The binder covers a mostly helical surface on a PH domain-containing protein from Hirschia, where a hydrophobic patch is bordered by acidic residues and loops. It is an 89-residue minibinder that meets this surface with two helices and a loop.

Target sequence: MPKADMELDRWLKGLTQIIGEVLWRDWDPMDINEDPTSIDVYDPLVPGILRLLLNDAEPSEVADHLWKLEEEDLKLSVSQADTVDAANMLVNETHIYMDEHPQPNTYK

Starting binder sequence: SSSEVSKARVLFLEHLLDHVLRNIGKMSEEERKKRLSALARVVQNFNLADIEGLKRMVEKLKAEEGSPQIEALINVIEERIEELEEELQ

Co-folded model of the target and the binder:
């Protein structure tokens, strides 16, 4: 029980890091990623996106979530194409991670 | 939940503030004004309900060398804190 919980926690932290890196590298609506010390700035936004990805959200659902952050929370005018591209990257990188790192067997 | 969303928003805003303050000496005057104004807009538009997080941001701003933009941002955040404290009465 505790060992299985530790394995899932490490797996989730790995995926959390991937999502944070995609947000910083490929989304970056605040235009700050030229500064490598900013790599963790978007990390507080990861849990909401992680929840979507763990529930098999379609790229369009992820894009809608990002667009809400851009429009409602940040008051930004961002290209929908850029938002869709970031959402596709989030889904694709998550699938690559899951293929390389199968989710631990905590459900069996 | 609404509380978890508000804490995440304040934490994100605090991370943005940390980034701006770390780089403020390298920024042009134009870029500095642009970044600090953007933070002020976010404070005014987010539903920010984490008083302790907002207070941490004020302390960080007060530790900086004063400027009209720094003072404006402090005022916006302090006004939000006052609103929240009044709601608790």
């Amino acid at each position: 029980m505790p060992k299985a919980d530790m394995e899932l926690d490490r797996w989730l932290k790995g995926l959390t890091q991937i999502i944070g890196e995609v947000l910083w590298r490929d989304w970056d609506p605040m235009d700050i990623n030229e500064d490598p010390t900013s790599i963790d700035v978007y990390d507080p936004l990861v849990p909401g996106i992680l929840r979507l990805l763990l529930n098999d959200a379609e790229p369009s659902e992820v894009a809608d979530h990002l667009w809400k952050l851009e429009e409602e929370d940040l008051k930004l005018s961002v290209s929908q194409a850029d938002t869709v591209d970031a959402a596709n990257m989030l889904v694709n990188e998550t699938h690559i991670y899951m293929d390389e790192h199968p989710q631990p067997n905590t459900y069996k | 939940s609404s509380s978890e969303v508000s804490k995440a928003r304040v934490l994100f805003l605090e991370h943005l503030l940390d980034h701006v303050l770390r780089n403020i000496g390298k920024m042009s005057e134009e870029e500095r004004k642009k970044r600090l104004s953007a933070l002020a807009r976010v404070v005014q538009n987010f539903n920010l309900a984490d008083i302790e997080g907002l207070k941490r941001m004020v302390e960080k701003l007060k530790a900086e060398e004063g400027s009209p933009q720094i003072e404006a941002l402090i005022n916006v955040i302090e006004e939000r804190i006052e609103e929240l404290e009044e709601e608790l009465q």

All structures and binding effects here are computed, not measured. Each step is compared with the baseline, the best design up to that point.

## Step 1: H15K

Would H15K make a stronger or weaker binder?

Result: Stronger, by prediction, and H15K joins the baseline. On helix 1, lysine keeps histidine's packing against target Val41 and Pro44 and adds a salt bridge to target Asp40, which probably explains the gain. Binder Arg22 also gains a hydrogen bond to target Thr37.

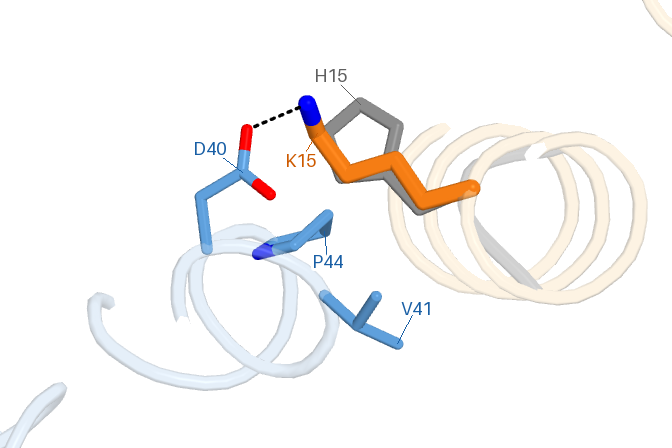
H15K, with the old side chain gray, the new one orange, and target Asp40, Val41 and Pro44 blue. In every panel, a dashed line is a polar contact in that particular model; a bond that most other predictions lack is treated as absent in the text.

## Step 2: L11Y/F46N

Is L11Y/F46N a favorable change for binding?

Result: No, it is predicted to be highly unfavorable. In the baseline, Leu11 on helix 1 touches target Pro44, and loop residue Phe46 lies against target Asp73 and Leu74. The variant cannot be placed reliably on the target, and neither mutation can be blamed individually.

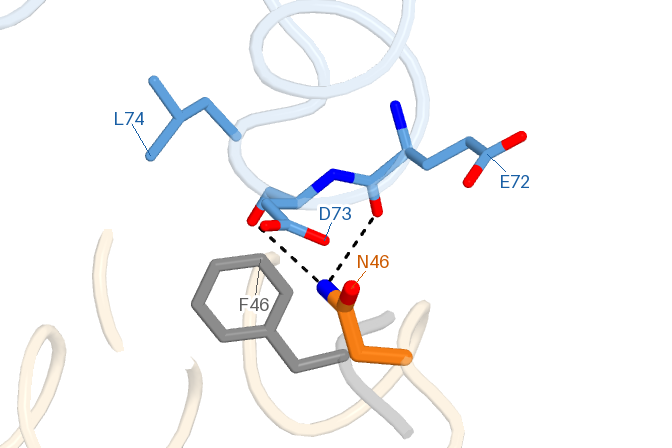
F46N beside target Glu72, Asp73 and Leu74.

## Step 3: F12Y

Is F12Y harmful or helpful to the complex?

Result: Very harmful, in the model. Phe12 on helix 1 nestles among target Val41, Tyr42, Pro44, Leu45 and Leu74, while the tyrosine variant finds no dependable binding position. This hydrophobic site may lack the room or the hydrogen-bond partner for an added hydroxyl.

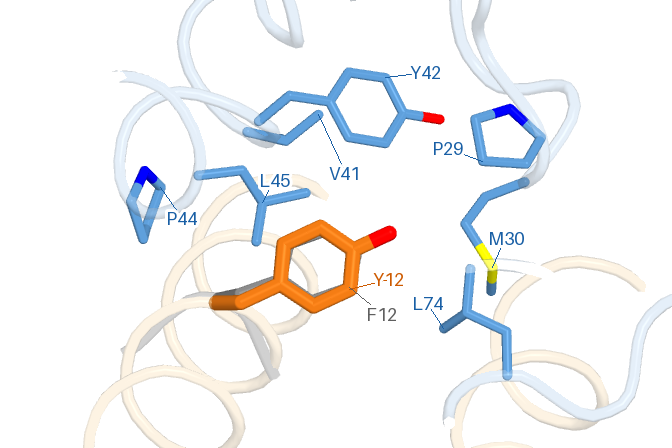
F12Y among target residues including Val41, Tyr42, Pro44, Leu45 and Leu74.

## Step 4: F12S/K15I

Is binding enhanced by F12S/K15I?

Result: No, predicted binding is greatly diminished, and no convincing complex forms. Serine is small and polar where binder Phe12 fills the hydrophobic patch, and isoleucine cannot replace Lys15's salt bridge to target Asp40. Either loss could contribute.

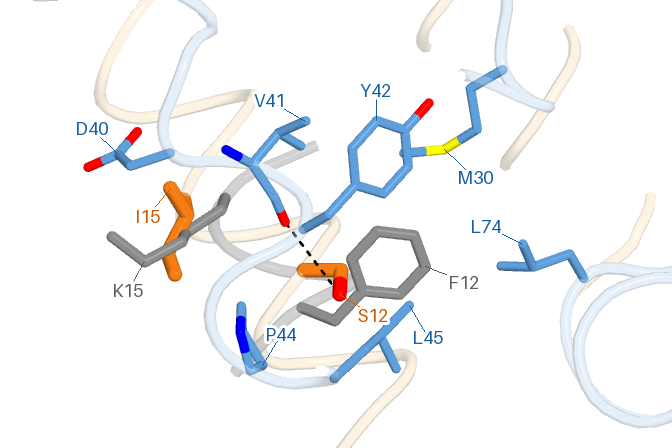
F12S/K15I with nearby target residues, including Asp40, Val41, Pro44 and Leu74.

## Step 5: F12Y/K15R

F12Y/K15R: good idea or bad idea for binding?

Result: Bad idea; computed binding drops sharply, leaving the binder's placement uncertain. Arginine retains the positive charge that pairs with target Asp40, but tyrosine again replaces the binder's Phe12. Since F12Y alone causes a large loss, this says little about K15R.

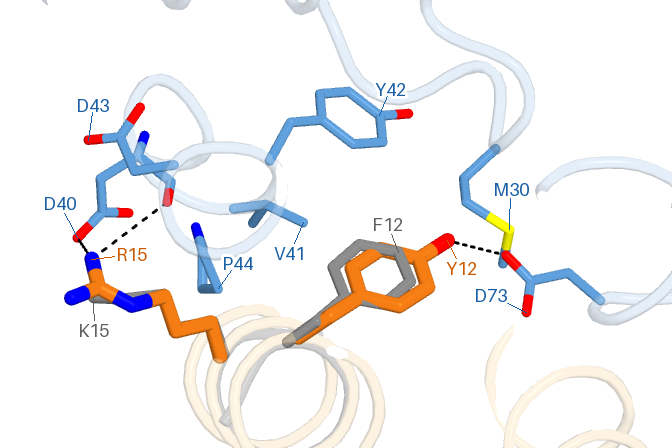
F12Y/K15R near target residues including Asp40, Val41, Tyr42 and Pro44.

## Step 6: N45E

With N45E, would you expect a stronger or weaker binder?

Result: Weaker, as modeled. This binder loop position touches target Lys75 before and after, with no salt bridge despite the new negative charge. Binder Glu4 gains a salt bridge to target Arg51, but binder Phe46 loses its packing against target Asp73 and Leu74, a shift that may account for the decline.

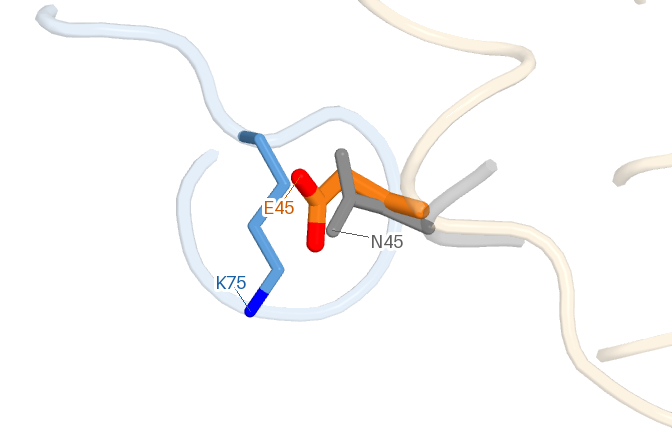
N45E next to target Lys75.

## Step 7: K15V/L16W

Could you say whether K15V/L16W favors binding?

Result: It is predicted to be unfavorable, and the binder sits differently. Val15 has no lasting target contact, giving up lysine's packing and its salt bridge to target Asp40. Next along helix 1, Leu16 touches target Met30 and Val41, whereas Trp16 meets Val41 and Pro44. Lost charge, added bulk or both may be responsible.

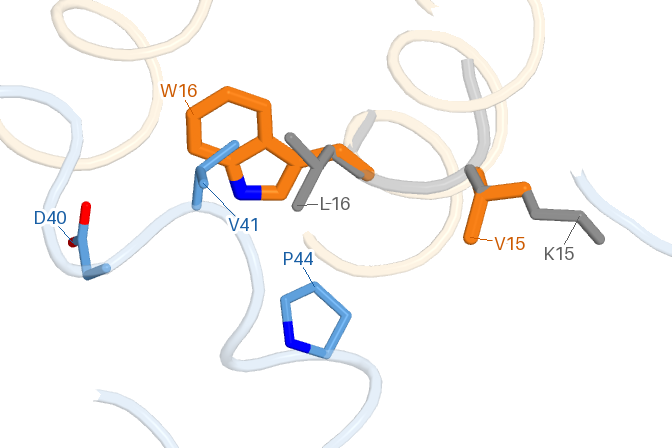
K15V/L16W, with the old binder overlaid on the new pose, near target Asp40, Val41 and Pro44.

## Step 8: F12M

Does F12M help or harm the complex?

Result: It does severe harm in the prediction, which yields no trustworthy arrangement. Methionine is hydrophobic but flexible, so the site around target Tyr42, Leu45 and Leu74 seems to need phenylalanine's flat shape as well as its nonpolar character.

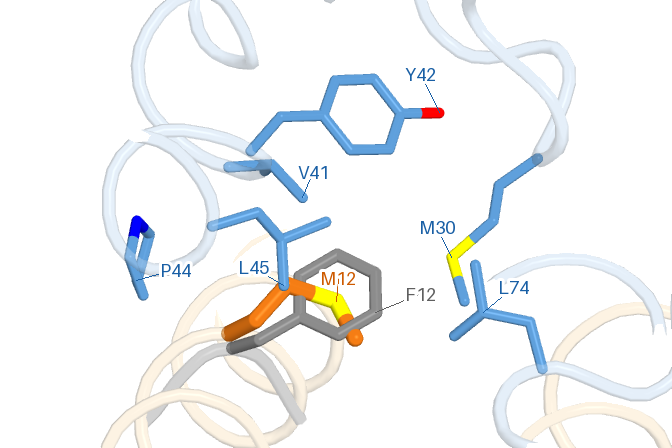
F12M amid target Met30, Val41, Tyr42, Pro44, Leu45 and Leu74.

## Step 9: L11Q

Does L11Q enhance binding?

Result: No, expected binding is essentially unaltered, and the baseline still carries only H15K. Glutamine rests against target Pro44 as leucine does, suggesting that this contact tolerates a polar side chain.

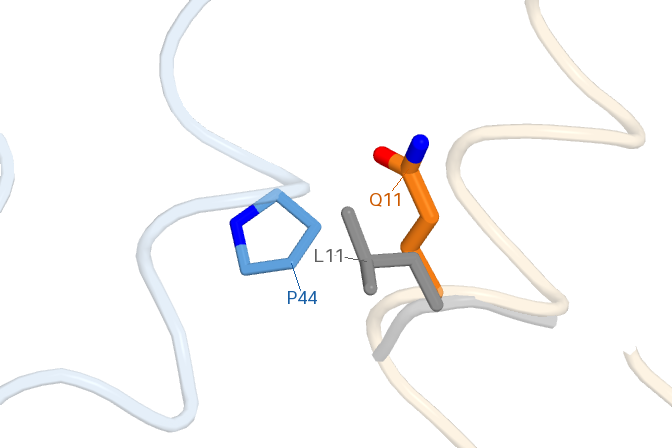
L11Q beside target Pro44.

## Step 10: H19F

Is H19F a good or bad idea for binding?

Result: Good idea; predicted affinity rises, and H19F is kept. On helix 1, phenylalanine preserves histidine's packing against target Ile32, Asp35 and Ser38 but gives up the hydrogen bond to Asp35. A larger, less polar ring beside Ile32 plausibly outweighs that loss.

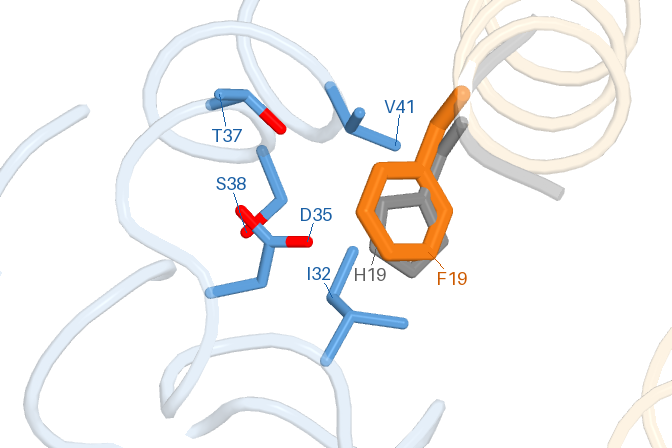
H19F with target Ile32, Asp35, Thr37, Ser38 and Val41.

## Step 11: V5E

If V5E were made, would the binder be stronger or weaker?

Result: Neither; computed binding is comparable, and the baseline stands. This helix 1 position makes no persistent target contact as valine or glutamate, which fits the lack of effect.

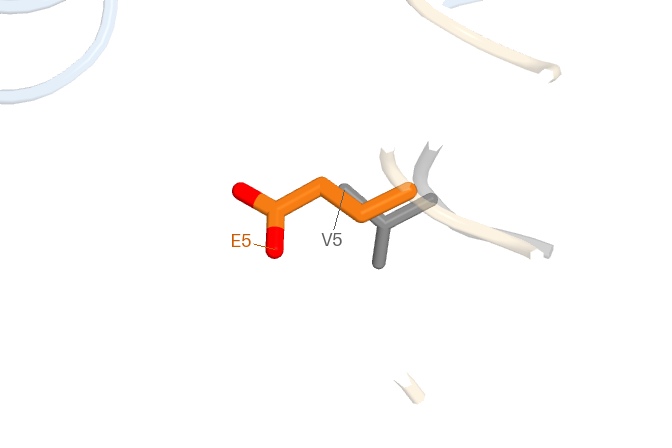
V5E, with no target residue close enough to draw.

## Step 12: R9L/I24K

Would you call R9L/I24K a favorable change?

Result: It is neutral by prediction, so the pair is not adopted. On helix 1, Leu9 replaces arginine's salt bridge to target Asp73 with packing against the same residue. Binder position 24 has no stable target contact either way. The mutations could each be neutral or could offset one another.

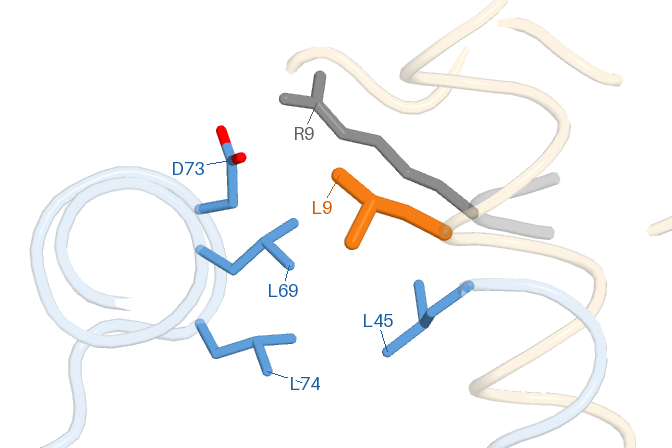
R9L near target Leu45, Leu69, Asp73 and Leu74.

## Step 13: R41K/V42I

Is R41K/V42I helpful or harmful to the complex?

Result: Helpful, in the model, and both mutations enter the baseline. On binder helix 2, Arg41 only grazes target Asp73, Leu74 and Lys75, whereas Lys41 packs against Lys75. Binder Ile42 keeps valine's contact with target Leu74 using a larger side chain. Closer packing may explain the gain, though neither mutation is tested alone.

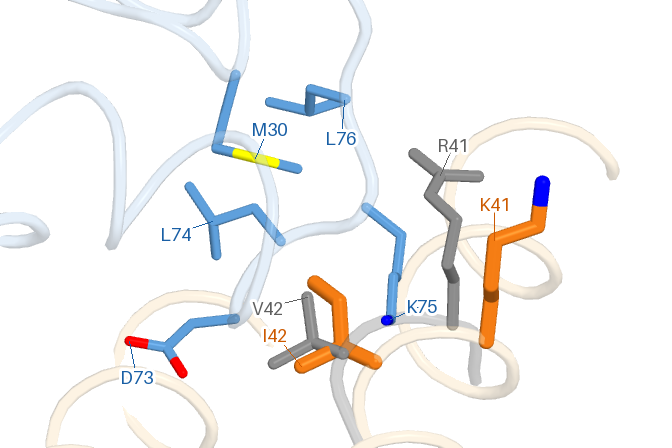
R41K/V42I facing target Met30, Asp73, Leu74, Lys75 and Leu76.

## Step 14: R9L

Is binding enhanced by R9L alone?

Result: Yes, predicted binding is enhanced, and R9L is carried forward. Leucine retains the packing against target Asp73 and loses the salt bridge, so the contacts do not explain the gain. The contrast with step 12 could reflect the absence of I24K or the altered helix 2.

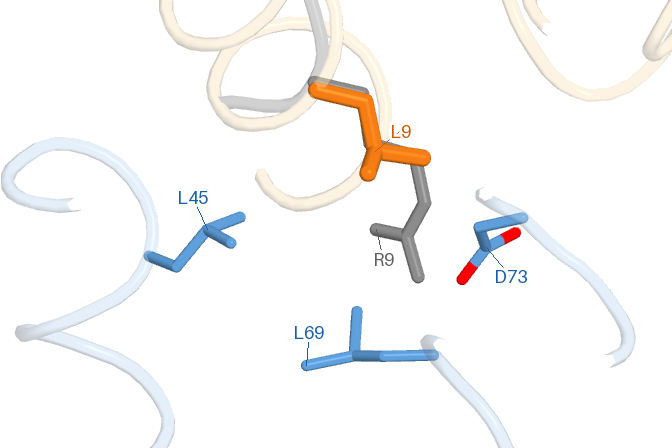
R9L alongside target Leu45, Leu69 and Asp73.

## Step 15: F12A

F12A: good or bad for binding?

Result: Bad; modeled binding falls steeply, with no credible docking position. In this baseline, binder Phe12 contacts target Met30 as well as Val41, Tyr42, Pro44, Leu45 and Leu74. Alanine's methyl group presumably leaves that space unfilled.

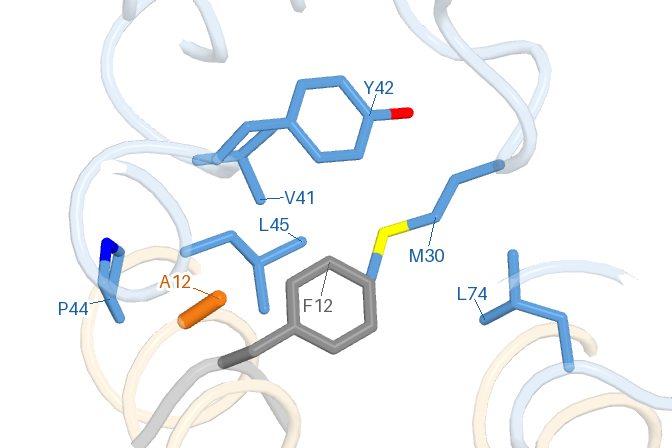
F12A among target Met30, Val41, Tyr42, Pro44, Leu45 and Leu74.

## Step 16: L11A

Would L11A give a stronger or weaker binder?

Result: Neither; predicted binding is much as before, and Leu11 stays. Even alanine reaches target Pro44, so this contact appears to need little bulk.

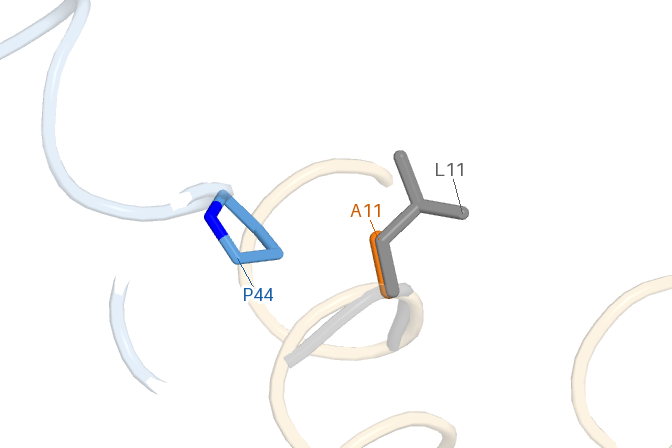
L11A next to target Pro44.

## Step 17: F19R

Is F19R favorable for binding the target?

Result: No, it is computed to be strongly unfavorable. Binder Arg19 forms a salt bridge with target Asp35, hydrogen-bonds to the Thr37 backbone and touches Ser38 and Val41. However, phenylalanine's packing against target Ile32 disappears, as does binder Arg22's hydrogen bond to the target Thr37 backbone. The new polar contacts apparently cannot repay these losses.

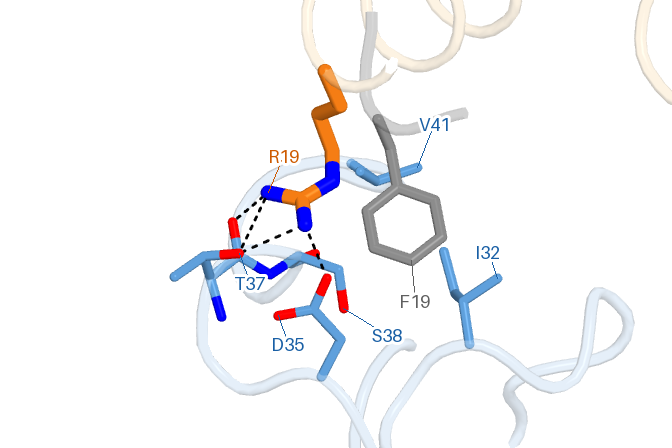
F19R beside target Ile32, Asp35, Thr37, Ser38 and Val41.

## Step 18: A38K/K41N

Does A38K/K41N harm or help the complex?

Result: Neither; the prediction is roughly neutral, and the baseline is unchanged. On helix 2, Ala38 just brushes target Met30, whereas Lys38 hydrogen-bonds to the backbone of target Leu74 and Lys75. Binder Asn41 loses most of lysine's contact with target Lys75, so a gain and a loss may cancel.

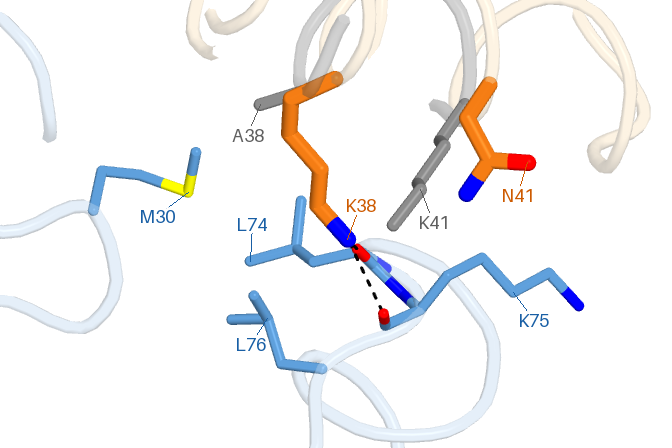
A38K/K41N near target Met30, Leu74, Lys75 and Leu76.

## What this target wants

The best design carries R9L/H15K/H19F/R41K/V42I. It is predicted to bind far better than the starting design, with a confidently modeled interface.

Final binder sequence: SSSEVSKALVLFLEKLLDFVLRNIGKMSEEERKKRLSALAKIVQNFNLADIEGLKRMVEKLKAEEGSPQIEALINVIEERIEELEEELQ

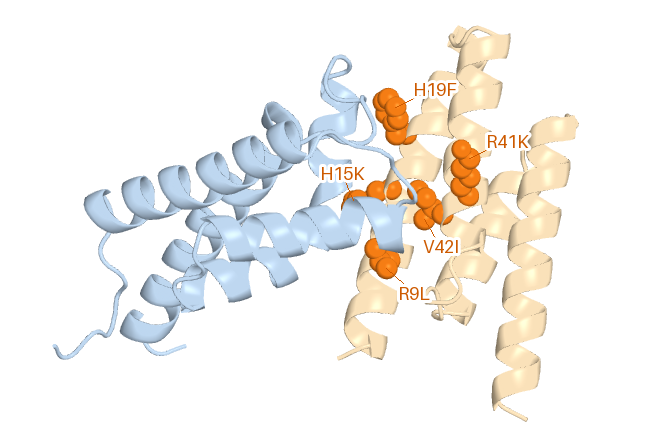
The final complex, with the target pale blue, the binder pale orange, and side chains that differ from the start as orange spheres.

The predictions favor phenylalanine at binder position 12 in the target's hydrophobic patch, flanked by Leu16, with lysine at 15 to pair with target Asp40 and another phenylalanine at 19 against target Ile32. They also favor binder Lys41 and Ile42 together against target Lys75 and Leu74 and, in that setting, leucine at 9. Binder Arg22, Arg35 and Asn45 add hydrogen bonds to the target backbone. Position 5 tolerates glutamate, and position 11 glutamine or alanine.

The predictions argue against replacing binder Phe12, even with tyrosine or methionine, and against the pairs L11Y/F46N and K15V/L16W. They also disfavor arginine at 19 and glutamate at 45: an opposite charge nearby on the target does not guarantee a gain when existing packing is lost.